The target is YtkD, an 8-oxo-dGTP diphosphatase from Bacillota, though the sequence used here may cover only one domain. The binding site spans a helix rich in charged residues, the loop leading into it and the neighboring strands.

Target sequence: MKVSFYESVAEHDLKFAVIISRYLKQWVFCKHKQRKTFEIPGGHRENGESIEACARRELYEETGAVTYTLERLCDYGVVEKTGSKESFGTIFYAEIEKMADLPDSEIEKIFLSKELPECWTYPEIQPYMIDEYKRRRGS

The starting design was a 67-residue helical minibinder: QVLTDEEAKRAFVGRQARFVQRDLDEALARGASERIVQFFRGMLAMTGQQLAQPENYLPEFREVQRQ

This is the structural model for those sequences.
């Protein structure tokens, strides 16, 4: 499995939104009810939805965030194995000001931390997305 | 000119409301499912409720809600 980063991918090819989020100077992660791992908020784009609209919907559904800035960072592609078709998404950054109660979903709880988790749901993807964010923000 | 904290919050909420309205308009124009349309209608309403509370609202967004 390999992740690559792009400045632009055609919108109709973008299937996922990922939202690297901070709240009160802490990273925001999700824990799925059926998993012991953490993940960056995100999800699949629905038909008729722009990728930015997808990001806003998924951010609310998975974290309860209601007031925030949202900025597109870049697009990304994942190839699961040699010969597999590349699938694409967009990485956003959100600075969250206010969260509501978490809506009914498969997410057990949000996790706020100044430190990145060691146990990722997608260890071959999600740490590299954080690294790319840091690179673009001037580490 | 650096914005005050209240001016910055006002700008954030105002931009949020405009983006959510655009999301709804695009979803309608693109034929999104009823679930997606109702999600953004709900989010737009929730943004209005945030602005109706004294500690969270902005004058410019409150004025839009009155129209």
């Amino acid at each position: 499995m390999k992740v690559s980063f792009y400045e632009s991918v055609a919108e109709h090819d973008l299937k996922f939104a990922v939202i690297i989020s901070r709240y009160l100077k802490q990273w925001v992660f999700c824990k799925h009810k059926q998993r012991k791992t953490f993940e960056i908020p995100g999800g699949h784009r629905e038909n008729g939805e722009s990728i930015e609209a997808c990001a806003r919907r998924e951010l609310y559904e998975e974290t309860g965030a209601v007031t925030y800035t949202l900025e597109r960072l870049c697009d990304y592609g994942v190839v699961e194995k040699t010969g597999s078709k590349e699938s694409f998404g967009t990485i956003f950054y959100a600075e969250i000001e206010k969260m509501a109660d978490l809506p009914d979903s498969e997410i057990e709880k949000i996790f706020l931390s100044k430190e990145l988790p060691e146990c990722w749901t997608y260890p071959e993807i999600q740490p590299y997305m954080i690294d790319e964010y840091k690179r673009r923000r001037g580490s | 000119q650096v914005l005050t904290d209240e001016e910055a919050k006002r700008a954030f909420v105002g931009r949020q409301a405009r983006f959510v309205q655009r999301d709804l308009d695009e979803a309608l124009a693109r034929g999104a499912s009823e679930r997606i349309v109702q999600f953004f209608r709900g989010m737009l309403a929730m943004t209005g409720q945030q602005l109706a509370q004294p500690e969270n609202y902005l004058p410019e967004f409150r004025e839009v809600q009155r129209q």

Its first two helices lay across the site, touching the target's loop around G48, the helix carrying R56, R57 and Y60, and the strand from V66 to T69. All structures and outcomes here were computed rather than measured, with each effect drawn from a comparison of predicted interfaces. Edits always refer to binder residues.

The first candidate was F19->D + F39->A + Q50->M, and its predicted effect on binding was favorable. In helix 1, D19 kept the old phenylalanine's contact with target R56 and added a salt bridge to it. In helix 2, the small A39 still touched target R57 but no longer reached Y60. M50 traded a hydrogen bond to target K98 for broader packing against V66, T67 and K98. Both the charge pairing and the packing could have helped, but no edit was tested alone. All three were carried forward as the best design so far.

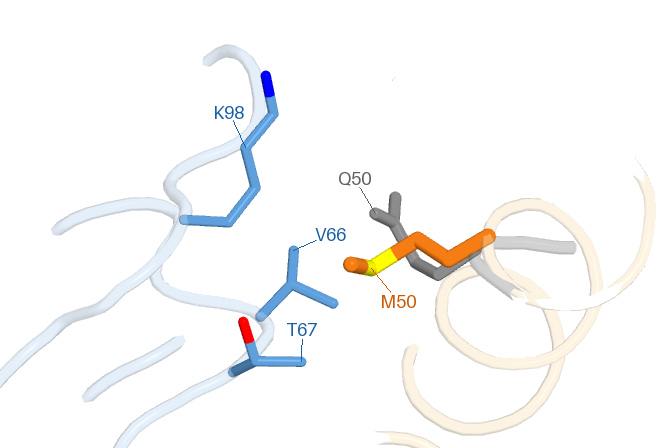
Q50->M beside target V66, T67 and K98, with the old side chain gray, the new one orange and target residues blue, as in all the close-ups. Throughout, dashed lines are the polar contacts of just the one model drawn; the text goes by what most predictions agree on, which may be fewer bonds.

The I36->E form performed far worse in the model than the best design so far, and no reliable pose emerged. I36, in helix 2, had rested against target E46, E49 and R57. A glutamate there would probably crowd negative charge between the target's acids, a cost the nearby arginine may not offset. Isoleucine stayed.

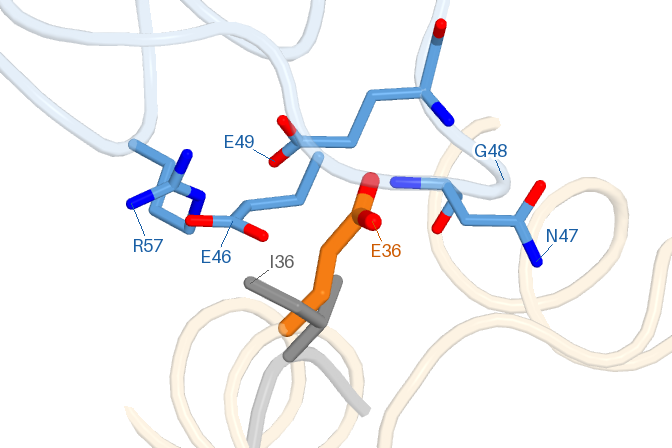
I36->E laid onto the earlier design's pose, with target E46, N47, G48, E49 and R57.

Modelling M50->Y suggested essentially unchanged binding. The ring packed against target V66, T67 and K98, just as methionine had. The binder shifted, losing the hydrogen bond from its Q16 to target Y68 and the salt bridge from its D19 to target R56. The site seemed to accept either large side chain, and methionine was kept.

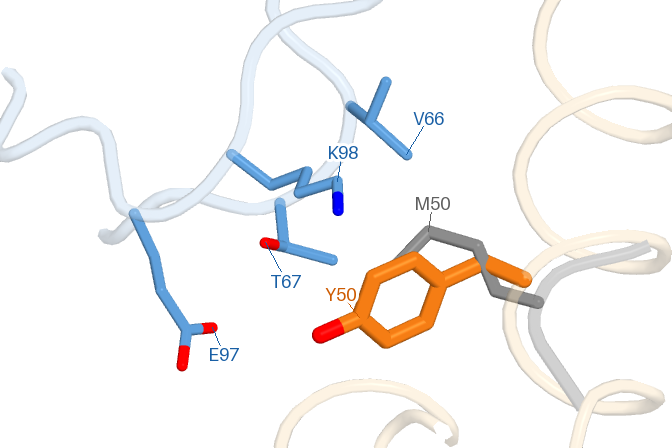
M50->Y with target V66, T67, E97 and K98.

The N56->D variant was expected to keep about the same affinity. This position in the binder's helix 3 made no lasting contact with the target as either residue, so the new charge had no obvious partner. The edit was not adopted.

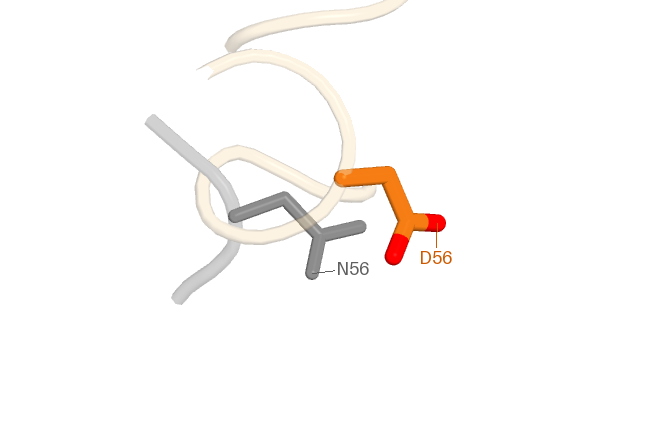
N56->D, with no target residue close enough to be drawn.

With G31->E in place, predicted binding was about the same as for the best design so far. Both residues, in the loop between helices 1 and 2, only grazed target N47. The pose moved and binder A32 came to rest on target G48, with no evident net benefit. Glycine remained.

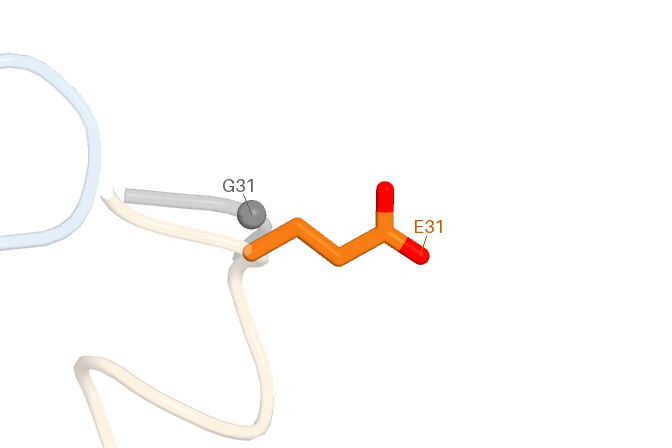
G31->E, with no target residue within drawing range.

Had E26->R + A39->R + F40->W gone ahead, the best design so far would have been the much better binder, by prediction. Position 26 in helix 1 just brushed target G48 either way. R39 formed salt bridges with target E46, E58 and E61, but also lay against the positively charged R57. W40 gained a hydrogen bond to target E49 while losing phenylalanine's contact with A53.

The binder shifted, breaking the hydrogen bond from its Q16 to target Y68 and the salt bridge from its R35 to target E61. The extra bulk on helix 2 may have unseated it, although no single edit can be blamed. All three were dropped.

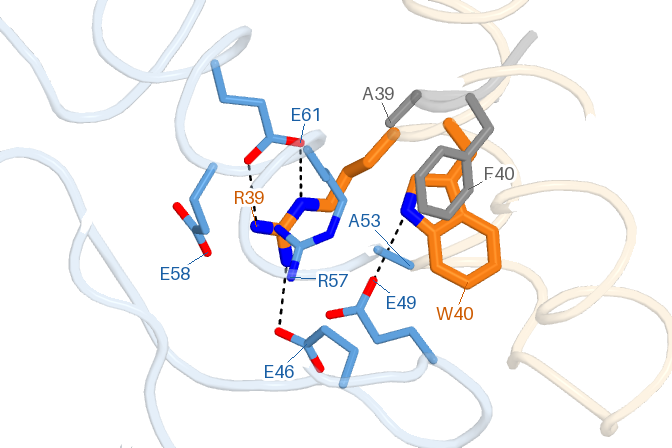
A39->R + F40->W with target E46, E49, A53, R57, E58 and E61.

For Q16->E, the computed effect on binding was unfavorable. From helix 1, Q16 had packed against target T67 and Y68 and hydrogen-bonded to Y68, whereas E16 hardly reached that strand. Glutamate has nearly the same shape, but it lacks the amide's hydrogen bond donor and is costlier to shield from water, either of which could explain the loss. Glutamine stayed.

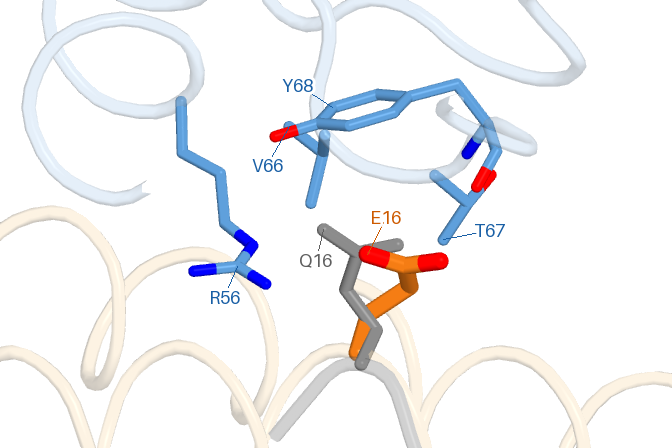
Q16->E with target R56, V66, T67 and Y68.

Against the target, the M43->L form did worse in the prediction than the best design so far. M43 had reached from helix 2 to target R56, R57 and Y60. Leucine kept Y60 and picked up V66, but lost the arginines. Methionine's longer, unbranched chain probably fit better along their hydrocarbon stems, and it was retained.

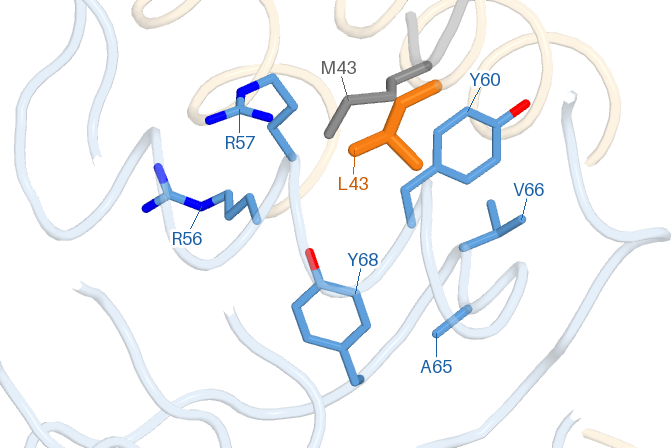
M43->L with target R56, R57, Y60, A65, V66 and Y68.

Modelling A32->V pointed to much poorer binding. The alanine, in the loop before helix 2, had only skimmed target N47 and G48, while valine pressed against G48. That closer contact does not itself explain so large a loss, though a branched side chain may have strained the binder's turn. The edit was discarded.

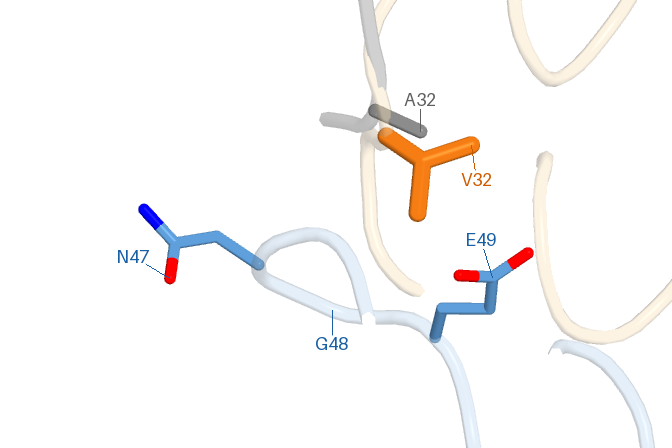
A32->V with target N47, G48 and E49.

The P59->E variant was predicted to gain affinity. Neither residue held a steady contact with the target, but the pose shifted and the neighbors in helix 3 engaged. Binder E60 hydrogen-bonded to target Y23 and packed against K98, while binder F61 settled on target E97. Removing proline, which restricts the backbone and cannot donate a helical hydrogen bond, may have let this helix seat differently. The edit joined the best design so far.

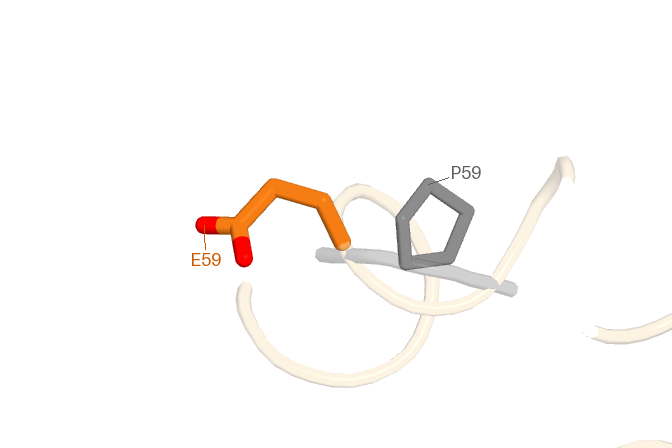
P59->E, with no target residue near enough to appear.

With A32->T in place, computed binding was weaker than for the best design so far. Threonine turned alanine's light touch into a hydrogen bond to the backbone of target N47. Elsewhere, however, binder F12 lost contact with target T67, and binder E63 with target L24. Threonine and valine both branch next to the backbone, which suggests that this loop position disliked the shape, polar or not. Alanine stayed.

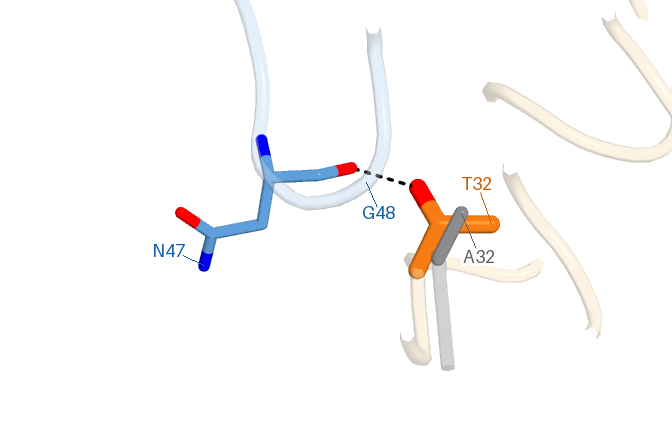
A32->T with target N47 and G48.

Had Q67->K gone ahead, it would have roughly matched the best design so far in predicted binding. The binder's terminal glutamine had packed against target L24 and K25 and hydrogen-bonded to the K25 backbone, while lysine scarcely touched K25. Those contacts at the chain's end apparently counted for little. The edit was left out.

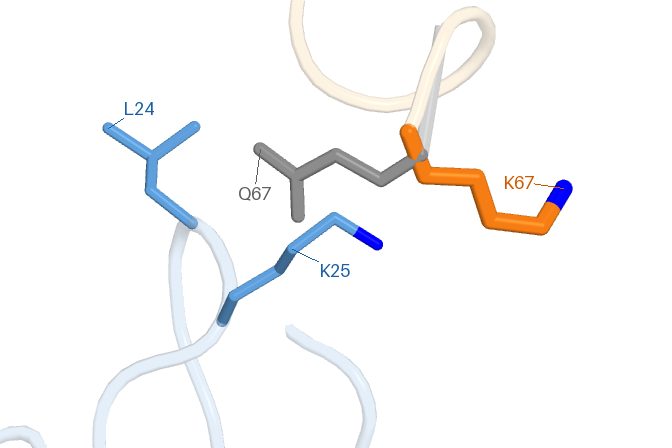
Q67->K with target L24 and K25.

K9->R had next to no predicted effect on binding. The lysine in helix 1 had formed a salt bridge with target E97, and arginine made no stable target contact despite having the same charge. The bridge therefore looked dispensable, though the edit was not carried forward.

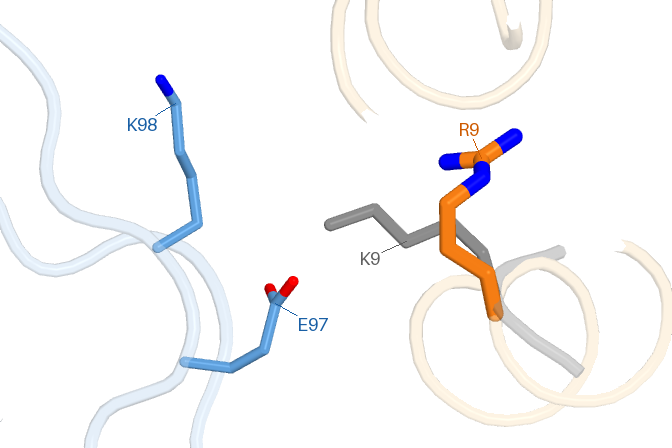
K9->R with target E97 and K98.

The K9->F form performed better in the model than the best design so far. Like arginine, phenylalanine gave up the salt bridge to target E97 and found no lasting contact in its place. Binder R22 no longer sat close to the like charge of target R56, while binder E60 lost its packing on target K98. These changes do not clearly account for the gain, which may have been indirect. F9 was carried forward.

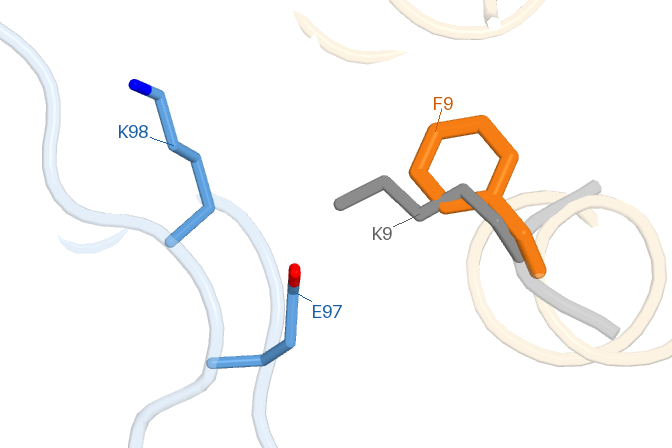
K9->F with target E97 and K98.

Modelling F12->Y + A39->H + F61->R suggested far poorer binding, and the binder could not be placed with confidence. F12 in helix 1 had packed against target T67, Y68, T69 and E97, A39 in helix 2 against target R57, and F61 in helix 3 against target E97. Each edit put a polar group into a packing position, so any or all could have been responsible. None was kept.

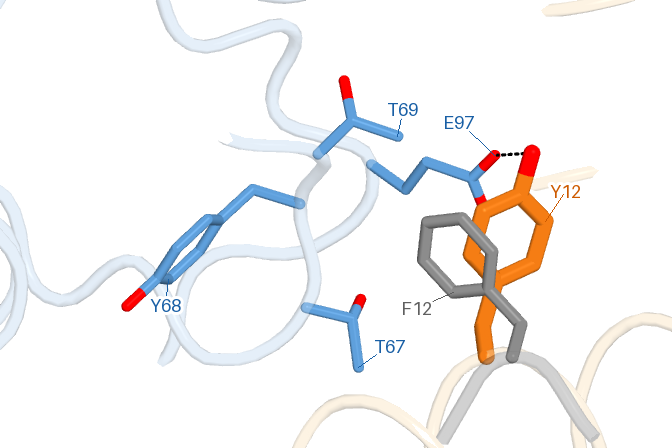
F12->Y with target T67, Y68, T69 and E97.

The I36->V variant was expected to hold roughly the affinity of the best design so far. Valine, one carbon smaller, still lay against target E46, E49 and R57. Set beside the glutamate result, this suggested that a nonpolar side chain mattered more here than its exact size. Isoleucine remained.

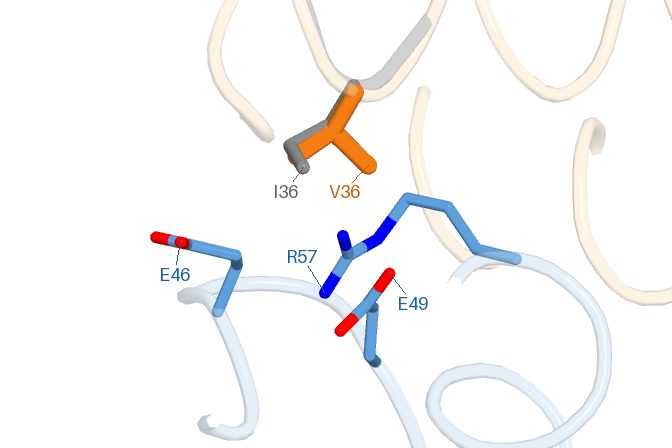
I36->V with target E46, E49 and R57.

With F61->M in place, binding was predicted to be weaker. The ring in helix 3 had rested on target E97, which methionine only brushed. Binder E60 also lost its hydrogen bond to target Y23, and a new backbone hydrogen bond from binder Q67 to target K25 evidently did not compensate. The broad, rigid ring may have helped hold helix 3 in position, and it stayed.

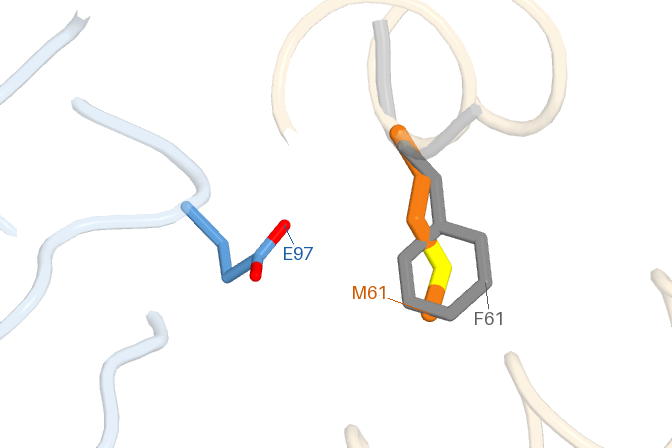
F61->M with target E97.

Had D23->Q + Y57->R + Q67->R gone ahead, the best design so far would have been far superior by prediction, and this candidate gave no trustworthy pose. D23 in helix 1 had packed against target A53 and R56 and formed a salt bridge with R56. Binder Y57 in helix 3 had lain against target K98, and binder Q67 against target L24 and K25. Removing an acid beside an arginine while adding positive charge beside lysines plausibly hurt, but the effects cannot be separated. The edits were dropped.

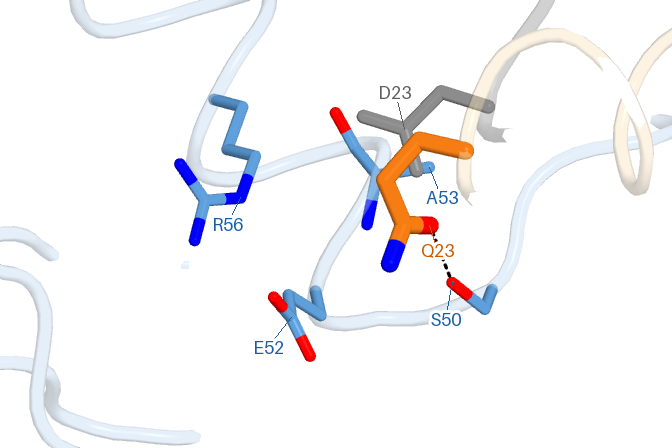
D23->Q with target S50, E52, A53 and R56.

The best design overall carried K9->F + F19->D + F39->A + Q50->M + P59->E. It was predicted to bind far better than the starting design, with a confidently modelled interface.

Final sequence: QVLTDEEAFRAFVGRQARDVQRDLDEALARGASERIVQAFRGMLAMTGQMLAQPENYLEEFREVQRQ

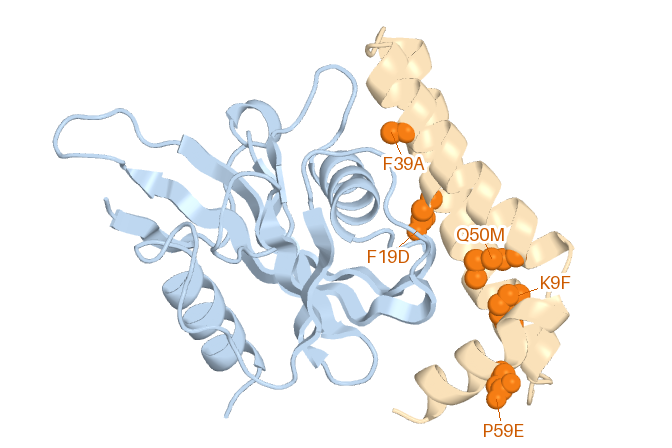
The whole final complex, with the target pale blue, the binder pale orange and side chains that differ from the start as orange spheres.

Against this target, the predictions favor nonpolar packing even where the surface is charged. On the binder, that means isoleucine or valine at 36 against target E46, E49 and R57, methionine at 43 along target R56, R57 and Y60, and phenylalanine at 61 on target E97. Binder position 50 takes methionine or tyrosine near target T67 and K98, while 16 favors glutamine, hydrogen-bonded to target Y68. Away from direct contact, the predictions prefer phenylalanine at binder position 9 and glutamate over proline at 59.

The best model also pairs binder D19 and D23 with target R56, binder R35 with target E46 and E61, and binder E60 with target Y23 and K98. Binder F12, A39 and F40 add packing. None of these was tested alone, so their individual worth is less certain.

The predictions argue against an acid at binder position 16 or 36, a branched side chain in place of A32, leucine at 43 and methionine at 61. They also caution against counting on a new polar contact, since candidates that gained salt bridges or hydrogen bonds still fared worse when established contacts slipped elsewhere.